Biochemist: The target is a bacterial ImmA/IrrE family metallo-endopeptidase: MDPIRRPPDLLVSAKQFLAWDRFPDLAIQLIRLDRPVGYFFPQGNAHPTVLLFYTDDRVREALFLLFHEVGHYLDEDTPAGSADPDLEAEQRAWRTGKELLAEFCEKEGLPLEWLSAYEDFARASLETYREKMR

The starting nanobody, numbered sequentially rather than by an antibody scheme, is: QVQLQESGGGLVQAGGSLRLSCAASGSISSDAFMGWYRQAPGKQREFVAISSGGSTAYAGSVKGRFTISRDNAKNTVYLQMNSLEPEDTAVYYCNVLQGLRGYWGQGTQVTVSA

Structural biologist: All structures and binding outcomes here are computed predictions, untested by experiment.

Biochemist: Can you tell me whether p.Gly99Pro, in the binder's CDR3, improves or worsens predicted binding?

Structural biologist: It improves it greatly, and this candidate becomes the best design so far. Glycine and proline both only graze the target's Lys132. Elsewhere, binder Ser55 gains a hydrogen bond to target Asp34, while binder Ser52 loses one to target Arg35. That exchange hardly explains the gain; proline's restricted backbone may favor the loop's bound shape.

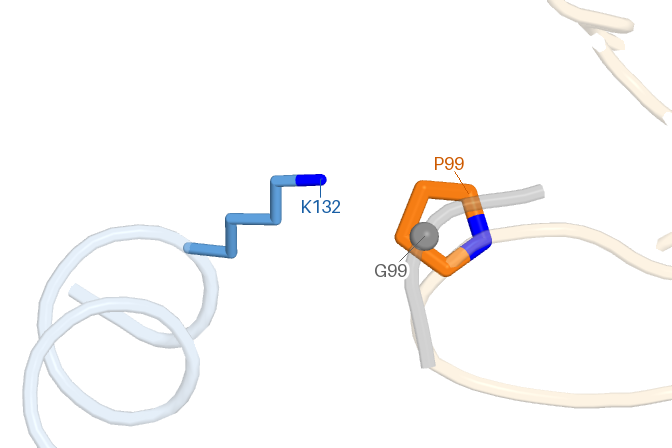
The p.Gly99Pro site beside target Lys132, with the old residue gray, the new one orange and target residues blue. These views use one predicted model apiece and draw its polar contacts as dashes; some don't hold up in repeat predictions, and the text doesn't count them.

Biochemist: Would the p.Phe33Ser variant, altered in CDR1, bind less well than the best design so far?

Structural biologist: Yes, far less well by prediction, so phenylalanine stays. Its ring rests against the target's Leu33, Arg35, Val37 and Phe53, a largely hydrophobic patch. Serine scarcely reaches Arg35, and being small and polar, it probably leaves that patch poorly covered.

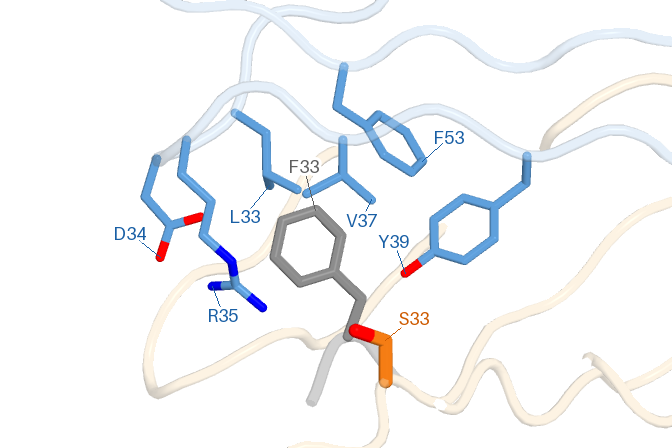
The p.Phe33Ser replacement among target Leu33, Arg35, Val37 and Phe53.

Biochemist: Would p.Leu100Trp in CDR3 disrupt binding?

Structural biologist: No, modelled binding looks undisturbed, and with no clear gain, leucine is retained. Leucine lies against the target's Tyr129, while tryptophan also reaches Glu90, Ser125 and Thr128. Touching more of the target does not automatically make a better interface.

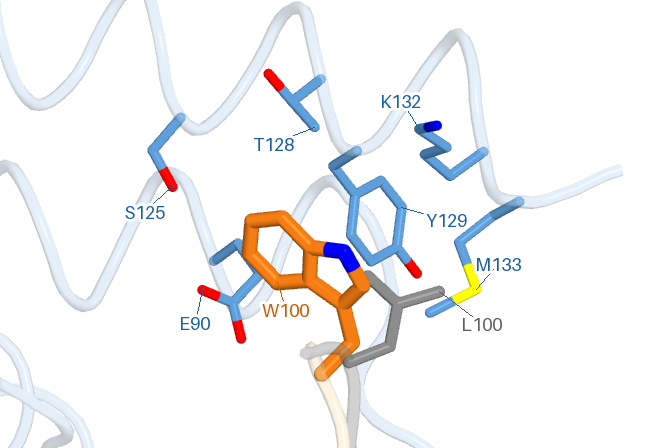
The p.Leu100Trp replacement with target Glu90, Ser125, Thr128 and Tyr129.

Biochemist: Could p.Leu97Phe, also in CDR3, weaken the interaction?

Structural biologist: Yes, it is predicted to weaken it, and is dropped. Leucine nestles against the target's Tyr39 and Phe53. Phenylalanine keeps Tyr39 but trades Phe53 for Val37, and the binder shifts, its Gln44 gaining hydrogen bonds to target Thr49 and the His47 backbone. The larger, flat ring may not fit the space leucine fills.

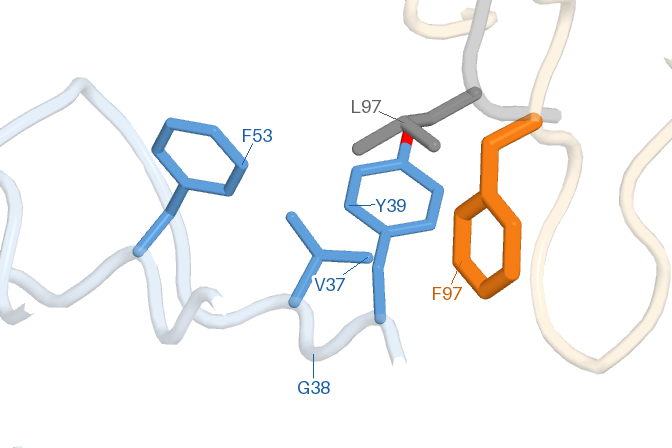
The p.Leu97Phe replacement near target Val37, Tyr39 and Phe53.

Biochemist: Does p.Gly102Thr in CDR3 improve or worsen binding?

Structural biologist: It worsens predicted binding, so glycine remains. Glycine only brushes the target's Tyr39, whereas threonine presses against it and adds a backbone-mediated hydrogen bond with target Asp84. Those gains don't explain the decline. Perhaps the loop needs a backbone geometry that suits glycine better than branched threonine.

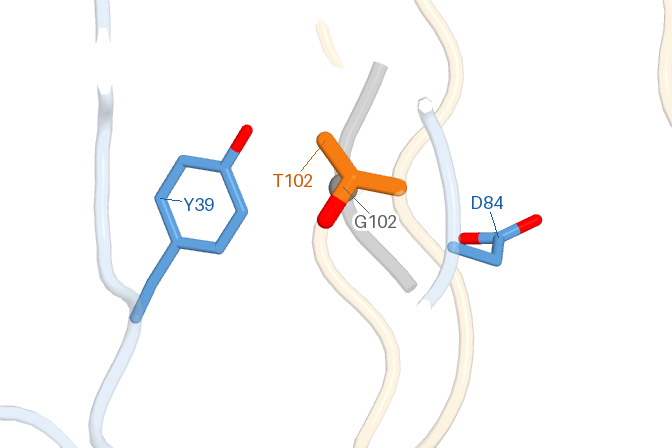
The p.Gly102Thr replacement with target Tyr39 and Asp84.

Biochemist: Would a candidate with p.Ala57Ser in CDR2 bind less well than the best design so far?

Structural biologist: No, it is expected to bind better, and the replacement is carried forward with binder Pro99. Alanine skims the target's Ile31, Arg32 and Leu33. Serine adds a hydroxyl and hydrogen-bonds to the Arg32 backbone, plausibly securing this edge with little extra bulk. Meanwhile, binder Leu100 gains contact with target Pro85, and binder Ser55 loses its bond to target Asp34.

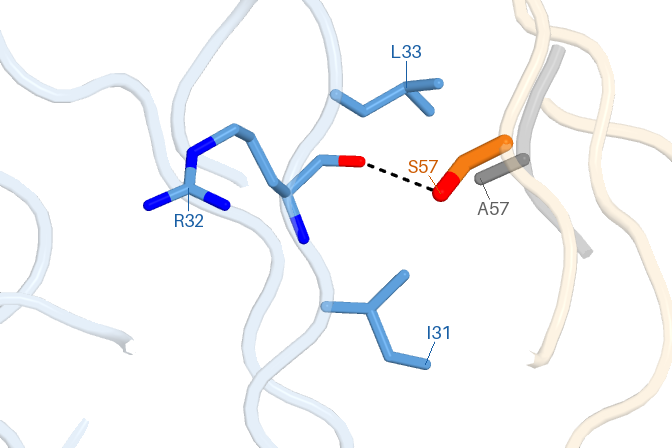
The p.Ala57Ser replacement alongside target Ile31, Arg32 and Leu33.

Biochemist: Would p.Phe33Gly disrupt binding?

Structural biologist: Yes, predicted binding is severely disrupted, and the candidate is set aside. The ring's packing against target Leu33, Arg35, Val37 and Phe53 disappears, and glycine makes no lasting contact. Binder Arg45 and Ser52 gain hydrogen bonds, but these apparently cannot make up for uncovering the hydrophobic patch.

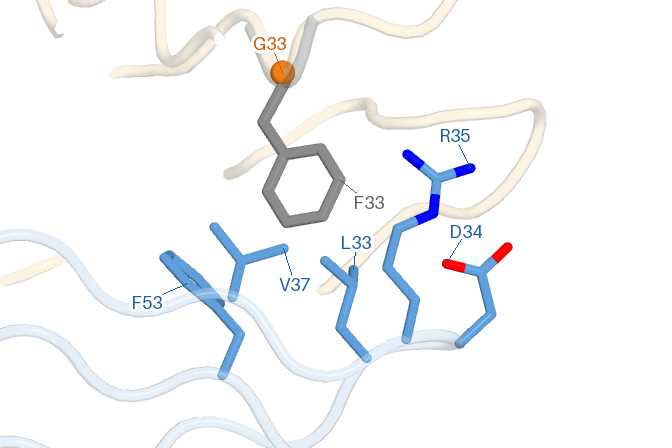
The p.Phe33Gly site facing target Leu33, Arg35, Val37 and Phe53.

Biochemist: Could p.Ser52Phe in CDR2 weaken the interaction?

Structural biologist: Yes, it is predicted to weaken it greatly, so serine stays. Serine sits against the target's Leu33 and hydrogen-bonds to Asp34. The phenylalanine candidate cannot be placed reliably on the target, so its contacts are unknown. Losing the hydroxyl and crowding a small site are both possible causes.

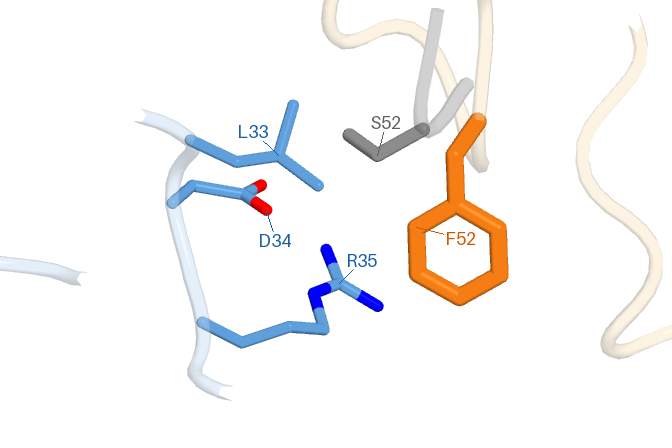
The p.Ser52Phe replacement near target Leu33, Asp34 and Arg35.

Biochemist: Can you tell me whether p.Gly102Asp improves or worsens binding?

Structural biologist: It worsens computed binding sharply and is not kept. Glycine lightly touches the target's Tyr39, but aspartate yields no trustworthy arrangement to compare. Since threonine also fares poorly, I suspect this position has little tolerance for side chains, with a charge beside the aromatic surface perhaps adding to the cost.

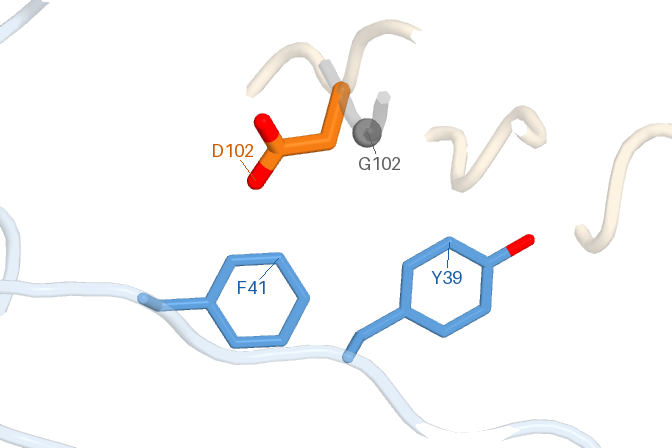
The p.Gly102Asp replacement near target Tyr39 and Phe41.

Biochemist: Would the p.Ser52Arg variant bind less well than the best design so far?

Structural biologist: Yes, much less well in the prediction, so serine again stays. In place of serine's hydrogen bond, arginine forms a salt bridge with the target's Asp34, but it also brings positive charge close to target Arg35. Binder Asp31 loses its backbone hydrogen bond with that same arginine. Repulsion may contribute, although bulk is what this replacement shares with phenylalanine.

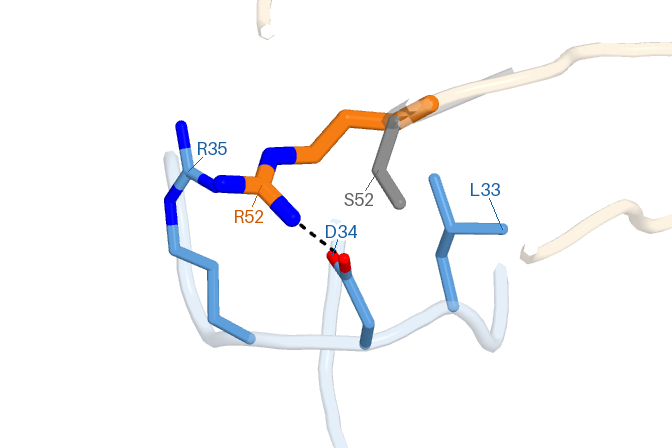
The p.Ser52Arg replacement beside target Leu33, Asp34 and Arg35.

Biochemist: Would p.Ser57Gly disrupt binding?

Structural biologist: Yes, modelled binding suffers badly, and serine is retained. The hydrogen bond to the target's Arg32 backbone vanishes, leaving a faint touch on target Leu33. Neither alanine nor glycine has a hydroxyl, which supports a role for that bond; glycine may also loosen CDR2.

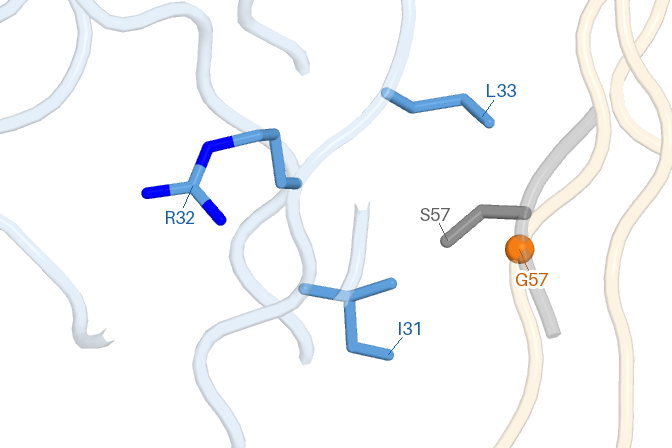
The p.Ser57Gly site alongside target Ile31, Arg32 and Leu33.

Biochemist: Could p.Phe33Leu weaken the interaction?

Structural biologist: Unlikely in this design; predicted binding stays similar, and phenylalanine is kept. The new leucine preserves packing against the target's Leu33 and Phe53 while giving up Arg35 and Val37. Set beside serine and glycine, this suggests that hydrophobic coverage supplies much of the position's value.

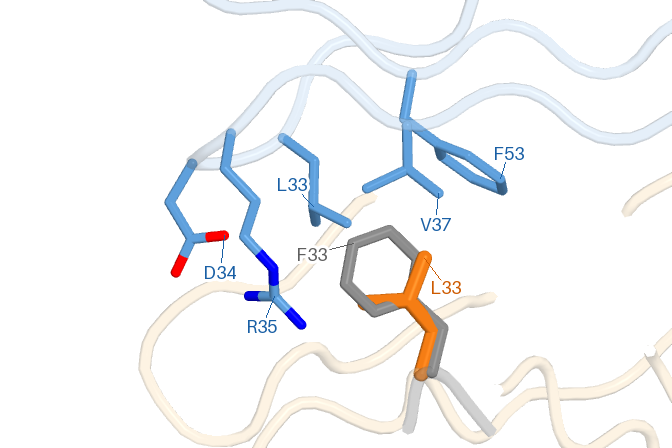
The p.Phe33Leu replacement among target Leu33, Arg35, Val37 and Phe53.

Biochemist: Does p.Phe33Ile improve or worsen binding?

Structural biologist: Neither; it looks neutral in the prediction and is not adopted. Isoleucine likewise covers the target's Leu33 and Phe53 without the ring's reach to Arg35 and Val37. Binder Ser52 switches its hydrogen bond from target Asp34 to Arg35. The patch seems to accept differently shaped hydrophobic groups here.

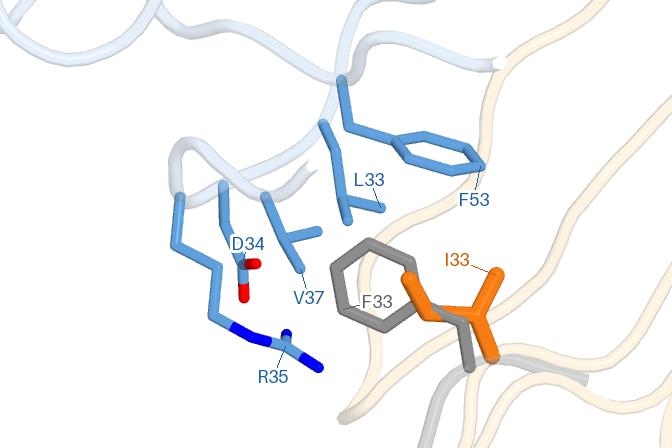
The p.Phe33Ile replacement among target Leu33, Arg35, Val37 and Phe53.

Biochemist: Would the p.Leu100Tyr variant bind less well than the best design so far?

Structural biologist: No, it is predicted to bind better, and tyrosine joins the binder's Pro99 and Ser57. Leucine at this stage contacts the target's Pro85, Tyr129, Lys132 and Met133. Tyrosine settles on Thr128, Tyr129 and Lys132 of the target helix, and binder Phe47 gains a backbone hydrogen bond with target Gln29. Because tryptophan brings no gain in an earlier design, tyrosine's particular shape or polar tip may matter more than aromaticity alone.

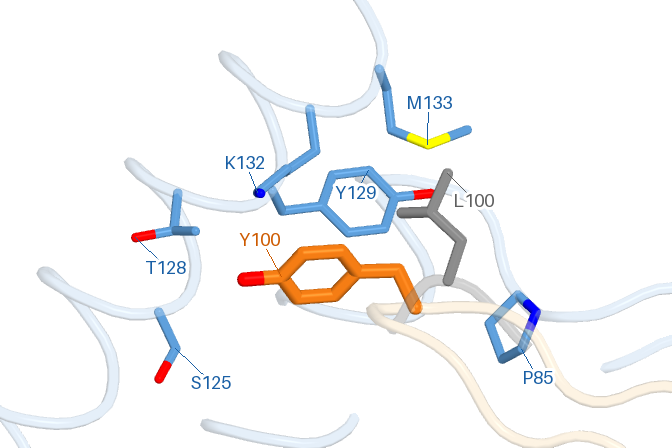
The p.Leu100Tyr replacement with target Pro85, Thr128, Tyr129, Lys132 and Met133.

Biochemist: Would p.Thr56Trp in CDR2 disrupt binding?

Structural biologist: Yes, predicted binding declines, so threonine remains. Either residue merely grazes the target's Leu33, so the large ring adds no real packing. Elsewhere, binder Arg45 loses contact with target Phe41, and binder Phe47 loses its bond with target Gln29. The cost may be indirect, as the local contacts don't explain it.

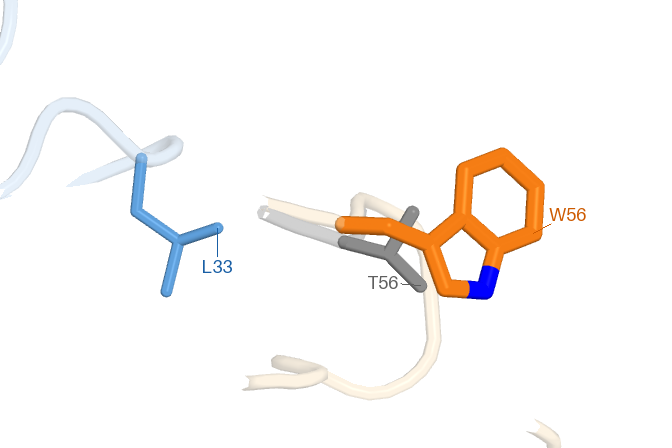
The p.Thr56Trp replacement beside target Leu33.

Biochemist: Could p.Tyr100Gly weaken the interaction?

Structural biologist: Yes, it is expected to weaken it, and tyrosine stays. Glycine makes no persistent contact where the ring lies along the target's Thr128, Tyr129 and Lys132. Binder Arg45 also parts from target Phe41. This fits the idea that covering the helix contributes to the interface.

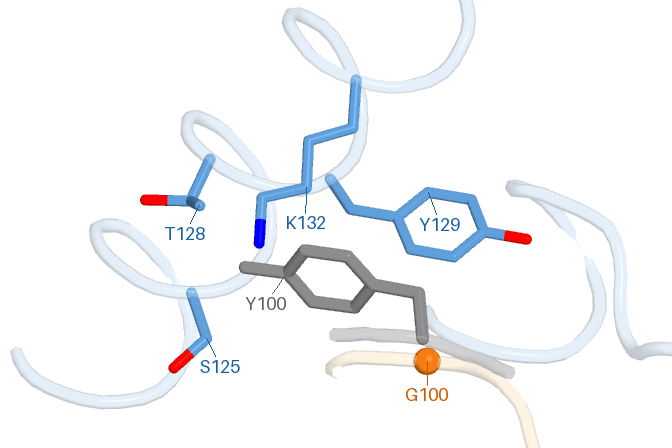
The p.Tyr100Gly site facing target Thr128, Tyr129 and Lys132.

Biochemist: With Tyr100 now in the binder, does p.Phe33Leu improve or worsen binding?

Structural biologist: This time it worsens predicted binding, and is dropped. Leucine contacts the target's Leu33, Val37 and Phe53 but lacks the ring's contact with Arg35. Binder Arg45 and Phe47 also lose their backbone hydrogen bonds with target Gln29. The cause is uncertain, but a replacement that looks neutral in one design can be costly in a close relative.

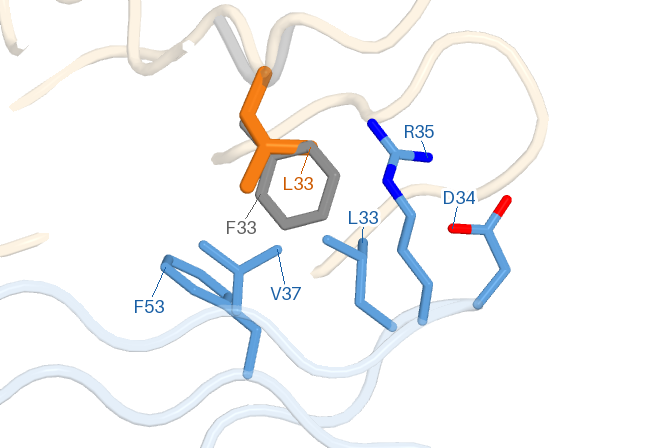
The p.Phe33Leu replacement with target Leu33, Asp34, Arg35, Val37 and Phe53.

Biochemist: Would the p.Tyr100Arg variant bind less well than the best design so far?

Structural biologist: Yes, less well by prediction, so tyrosine is kept. Its packing on the target's Thr128, Tyr129 and Lys132 gives way to glancing contacts with Asp84, Pro85, Tyr129, Lys132 and Met133. Binder Arg45 again loses target Phe41. A flexible, charged chain probably settles on this helix less readily than tyrosine does.

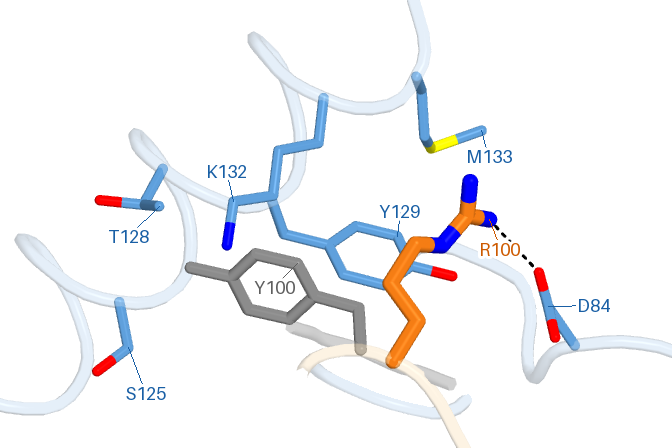
The p.Tyr100Arg replacement near target Asp84, Thr128, Tyr129, Lys132 and Met133.

Biochemist: Which design comes out best overall?

Structural biologist: The one combining p.Ala57Ser, p.Gly99Pro and p.Leu100Tyr, which has a confidently modelled interface and is predicted to bind far better than the start. Its sequence is: QVQLQESGGGLVQAGGSLRLSCAASGSISSDAFMGWYRQAPGKQREFVAISSGGSTSYAGSVKGRFTISRDNAKNTVYLQMNSLEPEDTAVYYCNVLQPYRGYWGQGTQVTVSA

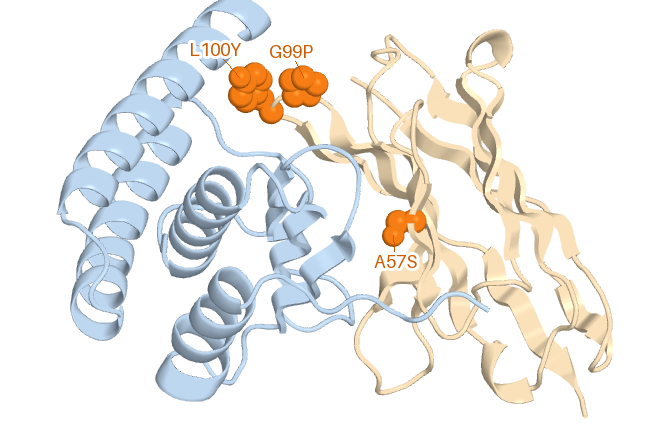
The whole final complex, with the target pale blue, the binder pale orange and the side chains that differ from the start as orange spheres.

Biochemist: What does this target want from a binder?

Structural biologist: The predictions favor a hydrophobic center with precisely placed polar groups around it. Binder Phe33, Ile50 and Leu97 together cover the target's Leu33, Val37, Tyr39 and Phe53. The binder's framework residues Tyr37, Arg45, Phe47 and Trp104 extend that surface, although no candidate tests them.

On the binder, position 33 does best with a sizeable hydrophobic side chain, most dependably phenylalanine, and 97 prefers leucine to phenylalanine. Small, hydrogen-bonding serines suit 52 and 57, facing target Asp34 and the Arg32 backbone. In CDR3, the predictions favor proline at 99, tyrosine at 100 against the target helix, and glycine at 102.

They disfavor tiny residues at 33, glycine at 57 or 100, arginine at 100, tryptophan at 56, and threonine or aspartate at 102. They also argue against bulk at 52, even when it brings a salt bridge.